Interviewer: The target is a tetratricopeptide repeat protein from Streptomyces: MGPDHPDTLTSRNNLANALHDLGELRQSAEFHQQNLTDRERVLGPDHPHTLNSRNNLAATLSELGEYQQAADLHRQNLTGYERILGPDHPDTLSSRNNLANARARLAEVGRRRWGQLPRRR

The starting binder is a nanobody, numbered sequentially along its chain: QVQLVESGGGLVQAGGSLRLSCGASGTRSSPLEMGWYRQASGKQRELVASIYLGGGTEYADSVKGRFTISRDNAKNTVYLQMNSLKPEDTAVYYCKAGLSLKRLERDYWGQGTQVTVSS

Computed backbone of the complex, before any changes:
Amino acid sequence: MGPDHPDTLTSRNNLANALHDLGELRQSAEFHQQNLTDRERVLGPDHPHTLNSRNNLAATLSELGEYQQAADLHRQNLTGYERILGPDHPDTLSSRNNLANARARLAEVGRRRWGQLPRRR
Amino acid sequence: QVQLVESGGGLVQAGGSLRLSCGASGTRSSPLEMGWYRQASGKQRELVASIYLGGGTEYADSVKGRFTISRDNAKNTVYLQMNSLKPEDTAVYYCKAGLSLKRLERDYWGQGTQVTVSS
Repeated sequence: MGPDHPDTLTSRNNLANALHDLGELRQSAEFHQQNLTDRERVLGPDHPHTLNSRNNLAATLSELGEYQQAADLHRQNLTGYERILGPDHPDTLSSRNNLANARARLAEVGRRRWGQLPRRR
Repeated sequence: QVQLVESGGGLVQAGGSLRLSCGASGTRSSPLEMGWYRQASGKQRELVASIYLGGGTEYADSVKGRFTISRDNAKNTVYLQMNSLKPEDTAVYYCKAGLSLKRLERDYWGQGTQVTVSS
């Protein structure tokens, strides 16, 4: 079974999620990043499995406090879902909520910085 | 916990039809993706068809025009209508469901159901 085979990528996704559940967040992020990179190459940036890997990386980075990276990933996913499924599709709406949540966390961290503006989207 | 239960496999003559079903239990949320994979003896597992919560579908080239995937979101059940079956469709067919749980997209597999197409 090759490293790019769907079974391999699915198994790595499940392993990364198990690591996340055990609190091994940095190792989880590494495996999710590897899956995202491989799926982008094999399936393209807008394939639903690629979007799933980007979501899982963003969620894991958010738990690590990497809110700017998480927001950037969720923004990319939202653009992909809107293009593929349209703005009112349930998966698109979920992605929009994920972006909004990441931006809210980023704004909370930056609240003490003079001049920061609220984000919209 | 989340469980996938497959049914509908069996022995059929070439040119015949079968309908596979797979129900997801242990969750109240609708799976974002449900699909079918197959593994023939001595070969790697391959995608057959996937269907997403908005109705979008994806098919392997080898089954386009012969197989139709559909889902019943109220029952969390996916179906695969397999028409014009060929001996090369012989395989164990596995159900797969993608679910969001604890904010992560997770994949679950059924145990598989055998489909055998005789010439």

Designer: All the structures and binding effects we discuss are computed predictions, not experimental measurements.

Interviewer: The first variant is L104K. In the binder's CDR3, L104 rests against the target's N17, H20 and N56. What does lysine do there?

Designer: The modelled interface deteriorates sharply, and the starting design remains the incumbent, our best so far. The variant has no reliable placement on the target. Those neighbours are polar, but they probably shelter a compact nonpolar side chain more easily than a charge that must shed water.

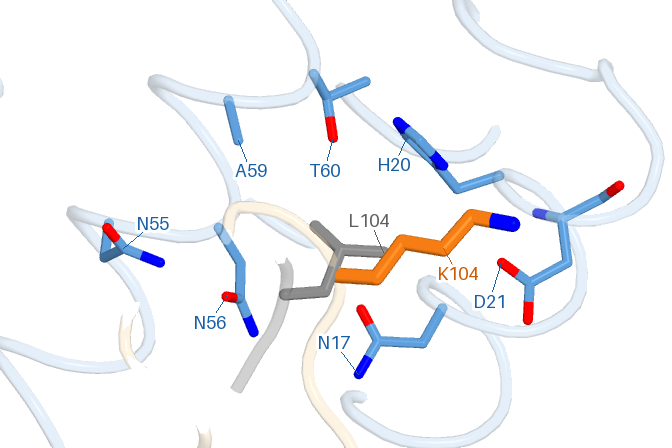
L104K is overlaid on the earlier pose near target N17, H20 and N56, with the old side chain gray, the new one orange and target residues blue. Dashes in these pictures mark polar contacts in a single prediction; some don't hold up in repeat predictions, and the text doesn't count them.

Interviewer: How about L104D, which offers the opposite charge to the same neighbours?

Designer: It deteriorates badly too, and again the prediction settles on no trustworthy pose. Since both charges fail, I infer that losing leucine's shape and nonpolar surface matters more than the sign of the charge.

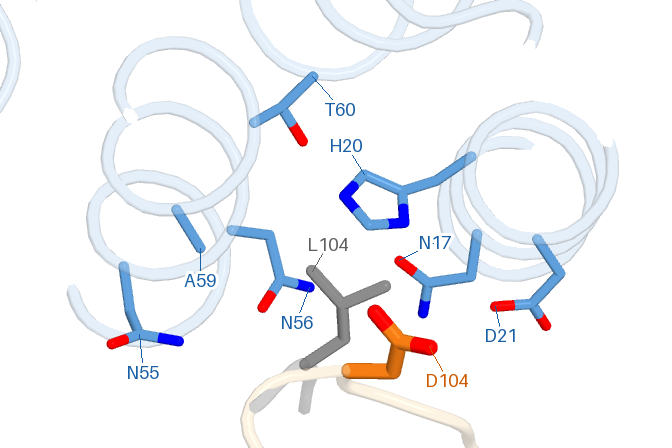
L104D is superimposed on the earlier pose beside target N17, H20 and N56.

Interviewer: In CDR2, L53 only grazes the target's H89 and P90. What happens with L53T?

Designer: The modelled interface improves, and this variant becomes the incumbent. T53 forms a hydrogen bond to target D91. Elsewhere, the binder's Q44 and R45 lose their packing against target H5 and D7, respectively. The likely gain is that an underused leucine gives way to a hydroxyl able to pair with a nearby carboxylate.

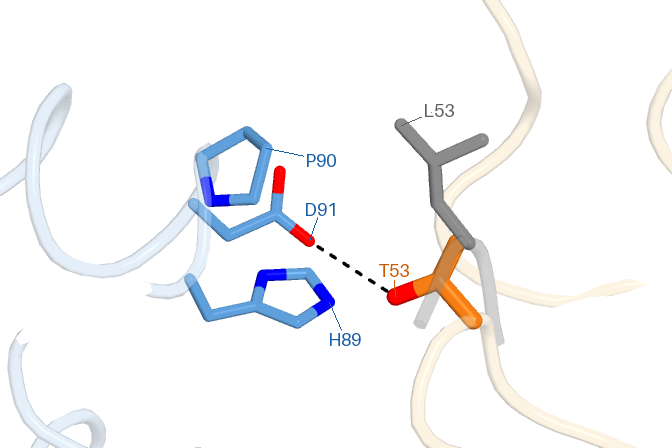
L53T is shown with target H89, P90 and D91.

Interviewer: With T53 carried forward, consider E58L. This CDR2 glutamate hydrogen-bonds to the target's H47.

Designer: That brings a large deterioration, so E58 stays. No dependable pose emerges from which to read contacts. Leucine's side chain cannot accept a hydrogen bond, however, which suggests that this loop histidine needs a polar partner.

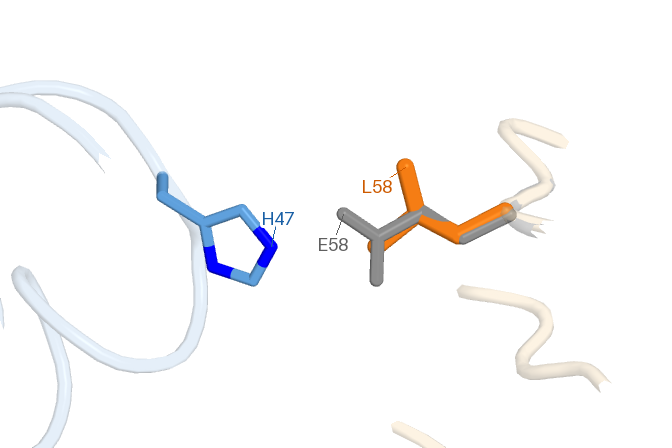
E58L is placed on the earlier pose next to target H47.

Interviewer: Back in CDR3, E105 lies against target N52 and N55, while its backbone hydrogen-bonds to target N13, N17 and N56. How does E105I fare?

Designer: The modelled interface improves greatly, making L53T+E105I the incumbent. Isoleucine keeps the same backbone bonds and packing partners, so the contacts alone don't explain the gain. One possibility is that glutamate pays for partly burying a charge without a salt bridge. Isoleucine avoids that cost, and its branching may favor an extended backbone suited to the asparagines.

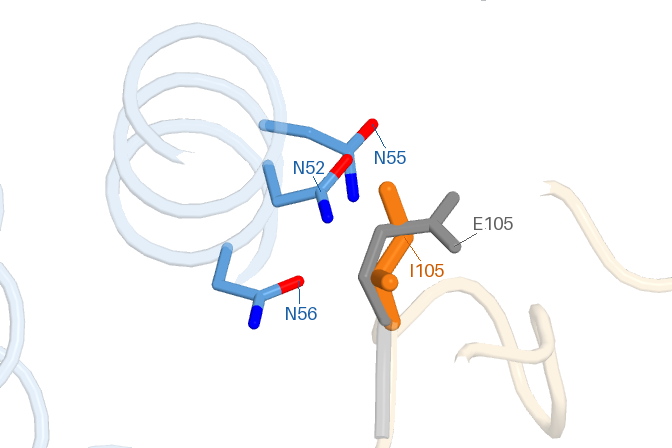
E105I appears with target N52, N55 and N56.

Interviewer: In this incumbent, binder E58 both hydrogen-bonds to target H47 and leans against it. What about E58S?

Designer: With serine, the modelled interface deteriorates. S58 has no lasting contact with the target. It is polar, but probably too short to reach the histidine, so polarity alone seems insufficient.

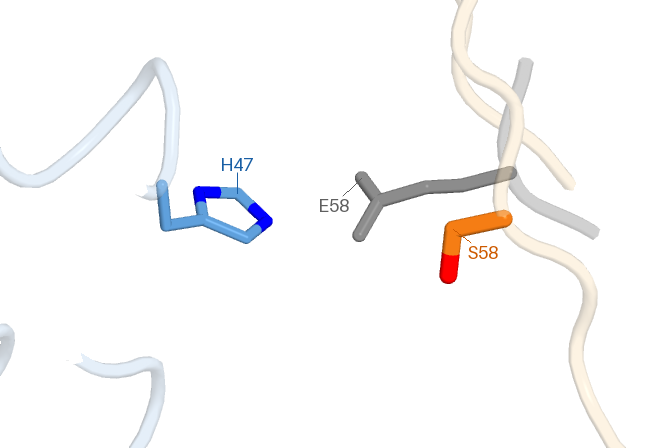
E58S is drawn beside target H47.

Interviewer: G98, in CDR3, makes no consistent contact with the target. What does G98T do?

Designer: The modelled interface is essentially unchanged, and the incumbent keeps glycine. T98 just brushes target N52, and binder T53 gains packing against target H89. Meanwhile, binder E33 stops packing against target H49, and binder K96 loses a hydrogen bond to target T10. These shifts may cancel out.

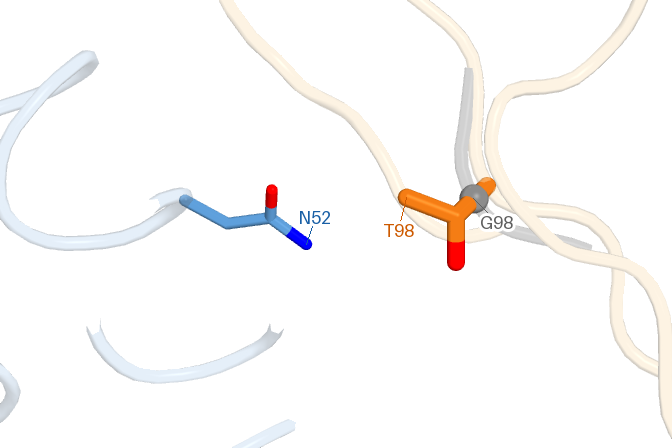
G98T is shown near target N52.

Interviewer: D107 in CDR3 sits against target T10, hydrogen-bonds to N13 and uses its backbone to bond to N14. What follows from D107H?

Designer: A severe deterioration of the modelled interface. Histidine still touches T10, but the bonds to both asparagines disappear. Its bulkier ring probably cannot reproduce the geometry of the small carboxylate, and may displace the backbone as well.

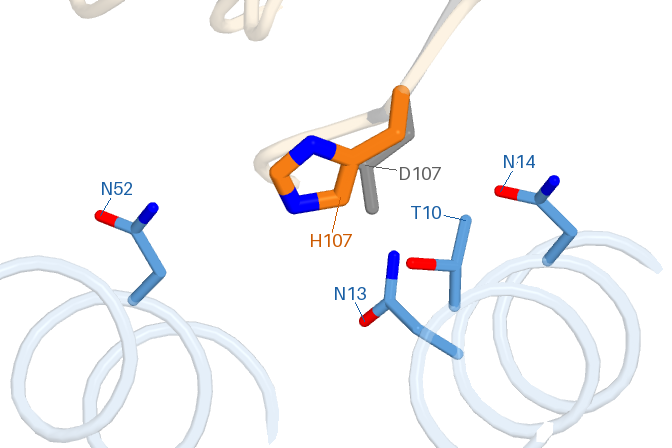
D107H is seen among target T10, N13, N14 and N52.

Interviewer: And D107Q, putting an amide in place of that aspartate?

Designer: Here too the modelled interface deteriorates heavily. Glutamine preserves the packing against target T10 and the backbone bond to N14, and binder K96 gains packing against T10. The bond to target N13 is missing, though, which points to that bond, the negative charge, or both as important.

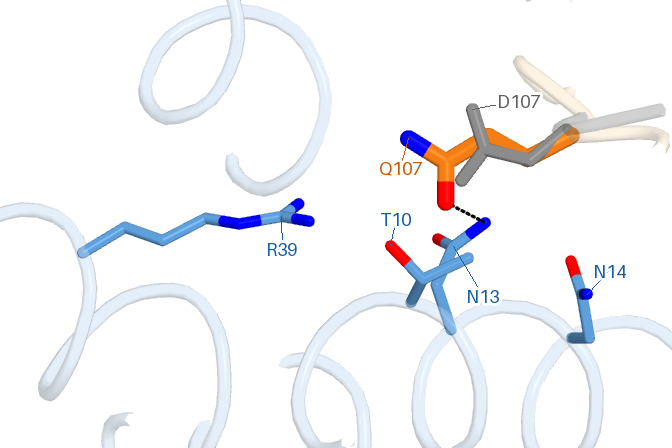
D107Q is displayed with target T10, N13, N14 and R39.

Interviewer: Next door, the binder's R106 forms a salt bridge with target D21. How does R106F turn out?

Designer: The modelled interface deteriorates by a wide margin. Phenylalanine lies against target N17 but cannot pair with D21. Binder T53 picks up contact with target H89, while binder K96 loses its bond to target T10. The added packing apparently cannot make up for the lost charge pair and hydrogen bond.

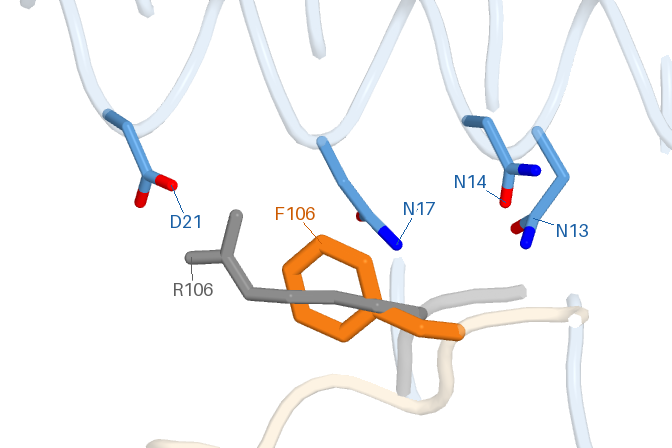
R106F is pictured with target N13, N14, N17 and D21.

Interviewer: Return to binder D107 and its contacts with target T10, N13 and N14. What does the smaller replacement D107S give?

Designer: It gives a steep deterioration. Only the backbone bond to N14 survives. Excess bulk therefore cannot be the whole explanation at this position: serine probably lacks both the reach and the charge that aspartate supplies.

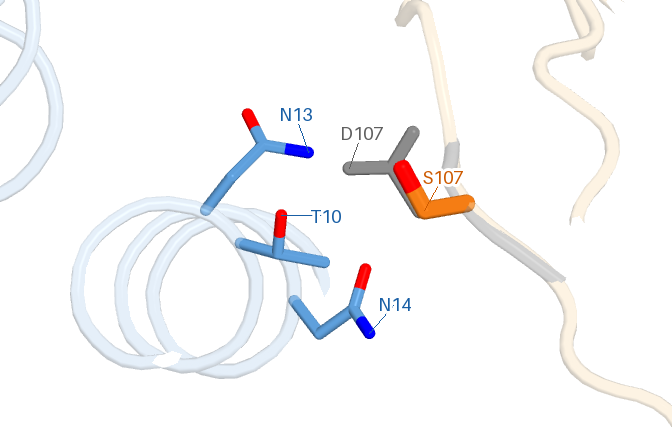
D107S is shown alongside target T10, N13 and N14.

Interviewer: E58Y puts an aromatic ring where the binder's glutamate touches and bonds to target H47. What is predicted?

Designer: The modelled interface deteriorates greatly. Tyrosine finds no stable partner on the target, and binder E33 loses its packing against target H49. Taken with leucine and serine, this suggests that H47 favors glutamate's particular combination of length, flexibility and a charged hydrogen-bond acceptor.

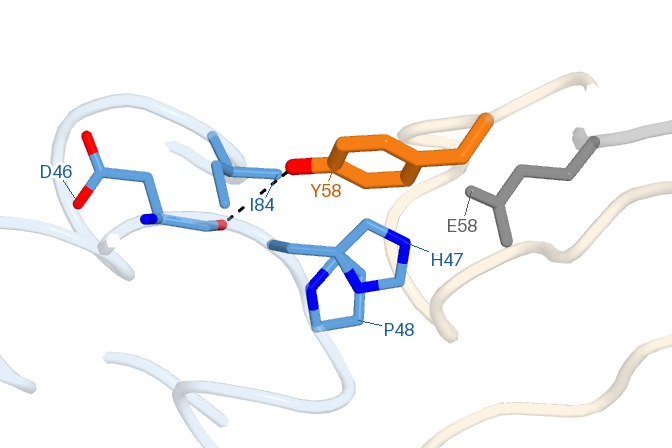
E58Y appears near target D46, H47, P48 and I84.

Interviewer: Over in CDR1, L32 rests against target D91. What is the effect of L32Q?

Designer: The modelled interface holds about level, and the incumbent stands. Glutamine makes no persistent target contact, so leucine's contact with D91 probably contributes little.

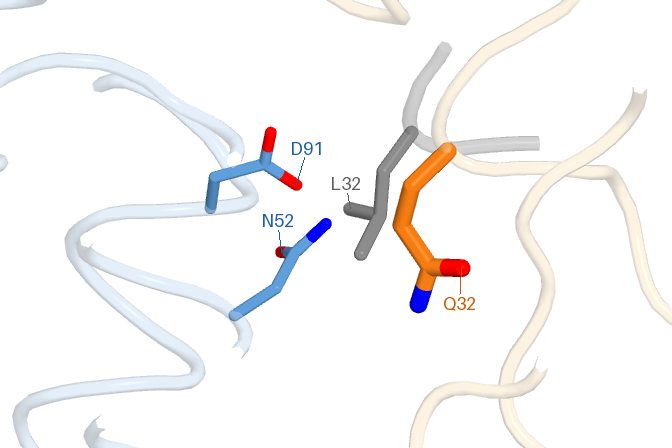
L32Q is drawn with target N52 and D91.

Interviewer: Its binder neighbour E33 hydrogen-bonds to target H49 and also packs against it. What about E33Q?

Designer: There is no appreciable change, so E33 is retained. Glutamine keeps the packing without the hydrogen bond, and binder K96 gains packing against target T10. Both E33 and E58 of the binder face a histidine, yet this bond appears dispensable, at least when the side chain's shape is preserved.

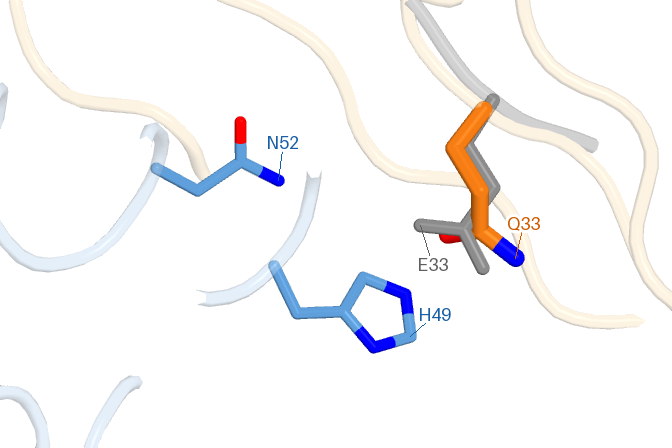
E33Q is seen beside target H49 and N52.

Interviewer: R103 in CDR3 bonds through its backbone to target N55. How does R103Y compare?

Designer: It leaves the modelled interface much as it is, and is not carried forward. Tyrosine makes the same backbone bond. A contact made by the main chain can plausibly survive a very different side chain.

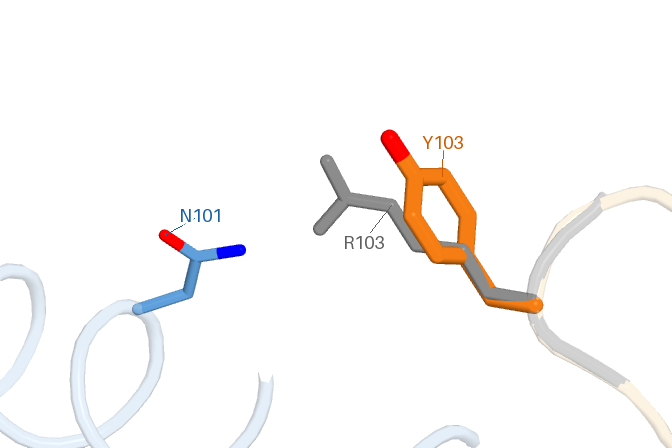
R103Y is shown with target N101.

Interviewer: Binder L104 still nestles against target N17, H20 and N56. What happens with the larger, uncharged replacement L104Y?

Designer: The modelled interface deteriorates sharply. Tyrosine does make extensive contacts: hydrogen bonds to target H20, T60 and E63 and to the backbone of A59 and T60, plus packing against H20, N56, A59, T60 and E63. But binder R45 loses its backbone bond to target H5 and its salt bridge with D7, and binder K96 loses its bond to target T10. Fitting the ring may shift the whole nanobody, trading distant contacts for local ones.

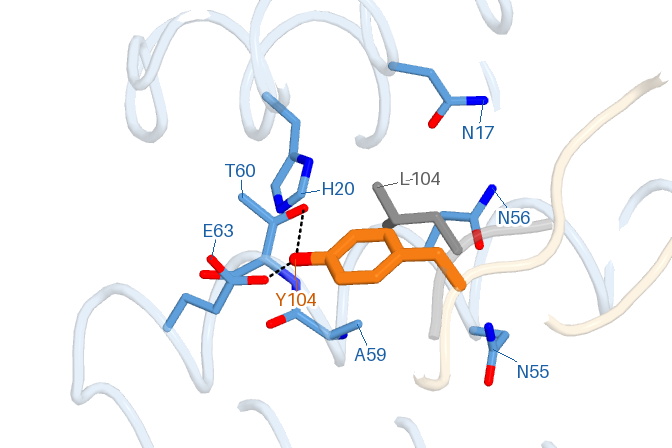
L104Y is pictured among target H20, N56, A59, T60 and E63.

Interviewer: D107E keeps the charge but lengthens the binder side chain that meets target T10, N13 and N14. Where does that lead?

Designer: The modelled interface deteriorates, though less than with the other replacements there. Glutamate hydrogen-bonds to T10, keeps the backbone bond to N14 and adds a salt bridge with target R39. It merely packs against N13, and binder E58 loses its packing against target H47. The charge probably helps, but every replacement at 107 loses the N13 hydrogen bond, which seems to need aspartate's geometry.

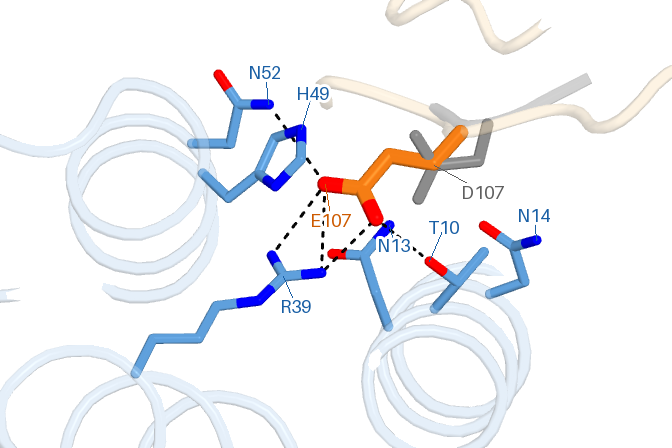
D107E is displayed with target T10, N13, N14 and R39.

Interviewer: Which design comes out best overall?

Designer: It is L53T+E105I, whose modelled interface is confidently predicted and greatly improved over the start: QVQLVESGGGLVQAGGSLRLSCGASGTRSSPLEMGWYRQASGKQRELVASIYTGGGTEYADSVKGRFTISRDNAKNTVYLQMNSLKPEDTAVYYCKAGLSLKRLIRDYWGQGTQVTVSS

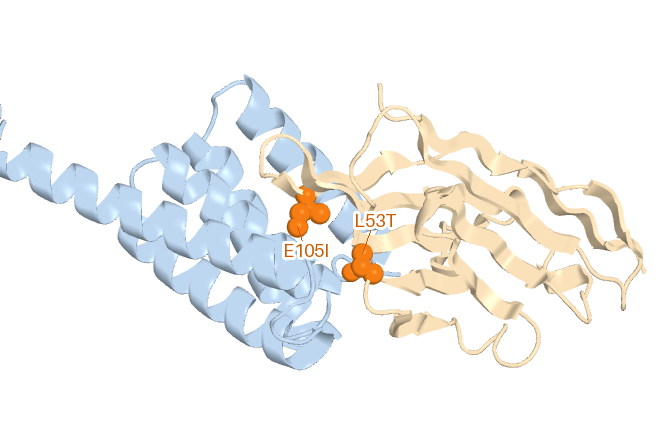
The whole final complex shows the target in pale blue and the binder in pale orange, with the L53T and E105I side chains as orange spheres.

Interviewer: So what does this target want from a binder?

Designer: The predictions favor a CDR3 whose backbone hydrogen-bonds to the asparagines on the target's helices, with positions 104 to 107 carrying much of the interface. They prefer moderately sized nonpolar side chains at 104 and 105, namely leucine and isoleucine, then arginine at 106 for target D21 and aspartate at 107 for target N13. In CDR2, they favor threonine's hydroxyl at 53 for target D91 and glutamate at 58 for target H47. Binder positions 32, 33, 98 and 103 each tolerate the replacement examined, without benefit.

They disfavor a charge or a bulky tyrosine at 104, giving up the salt bridge at 106, and changing the length or charge of the acids at 58 and 107. They also suggest preserving the outlying contacts, including those of framework R45, since a residue that gains partners locally can still leave the whole modelled interface worse.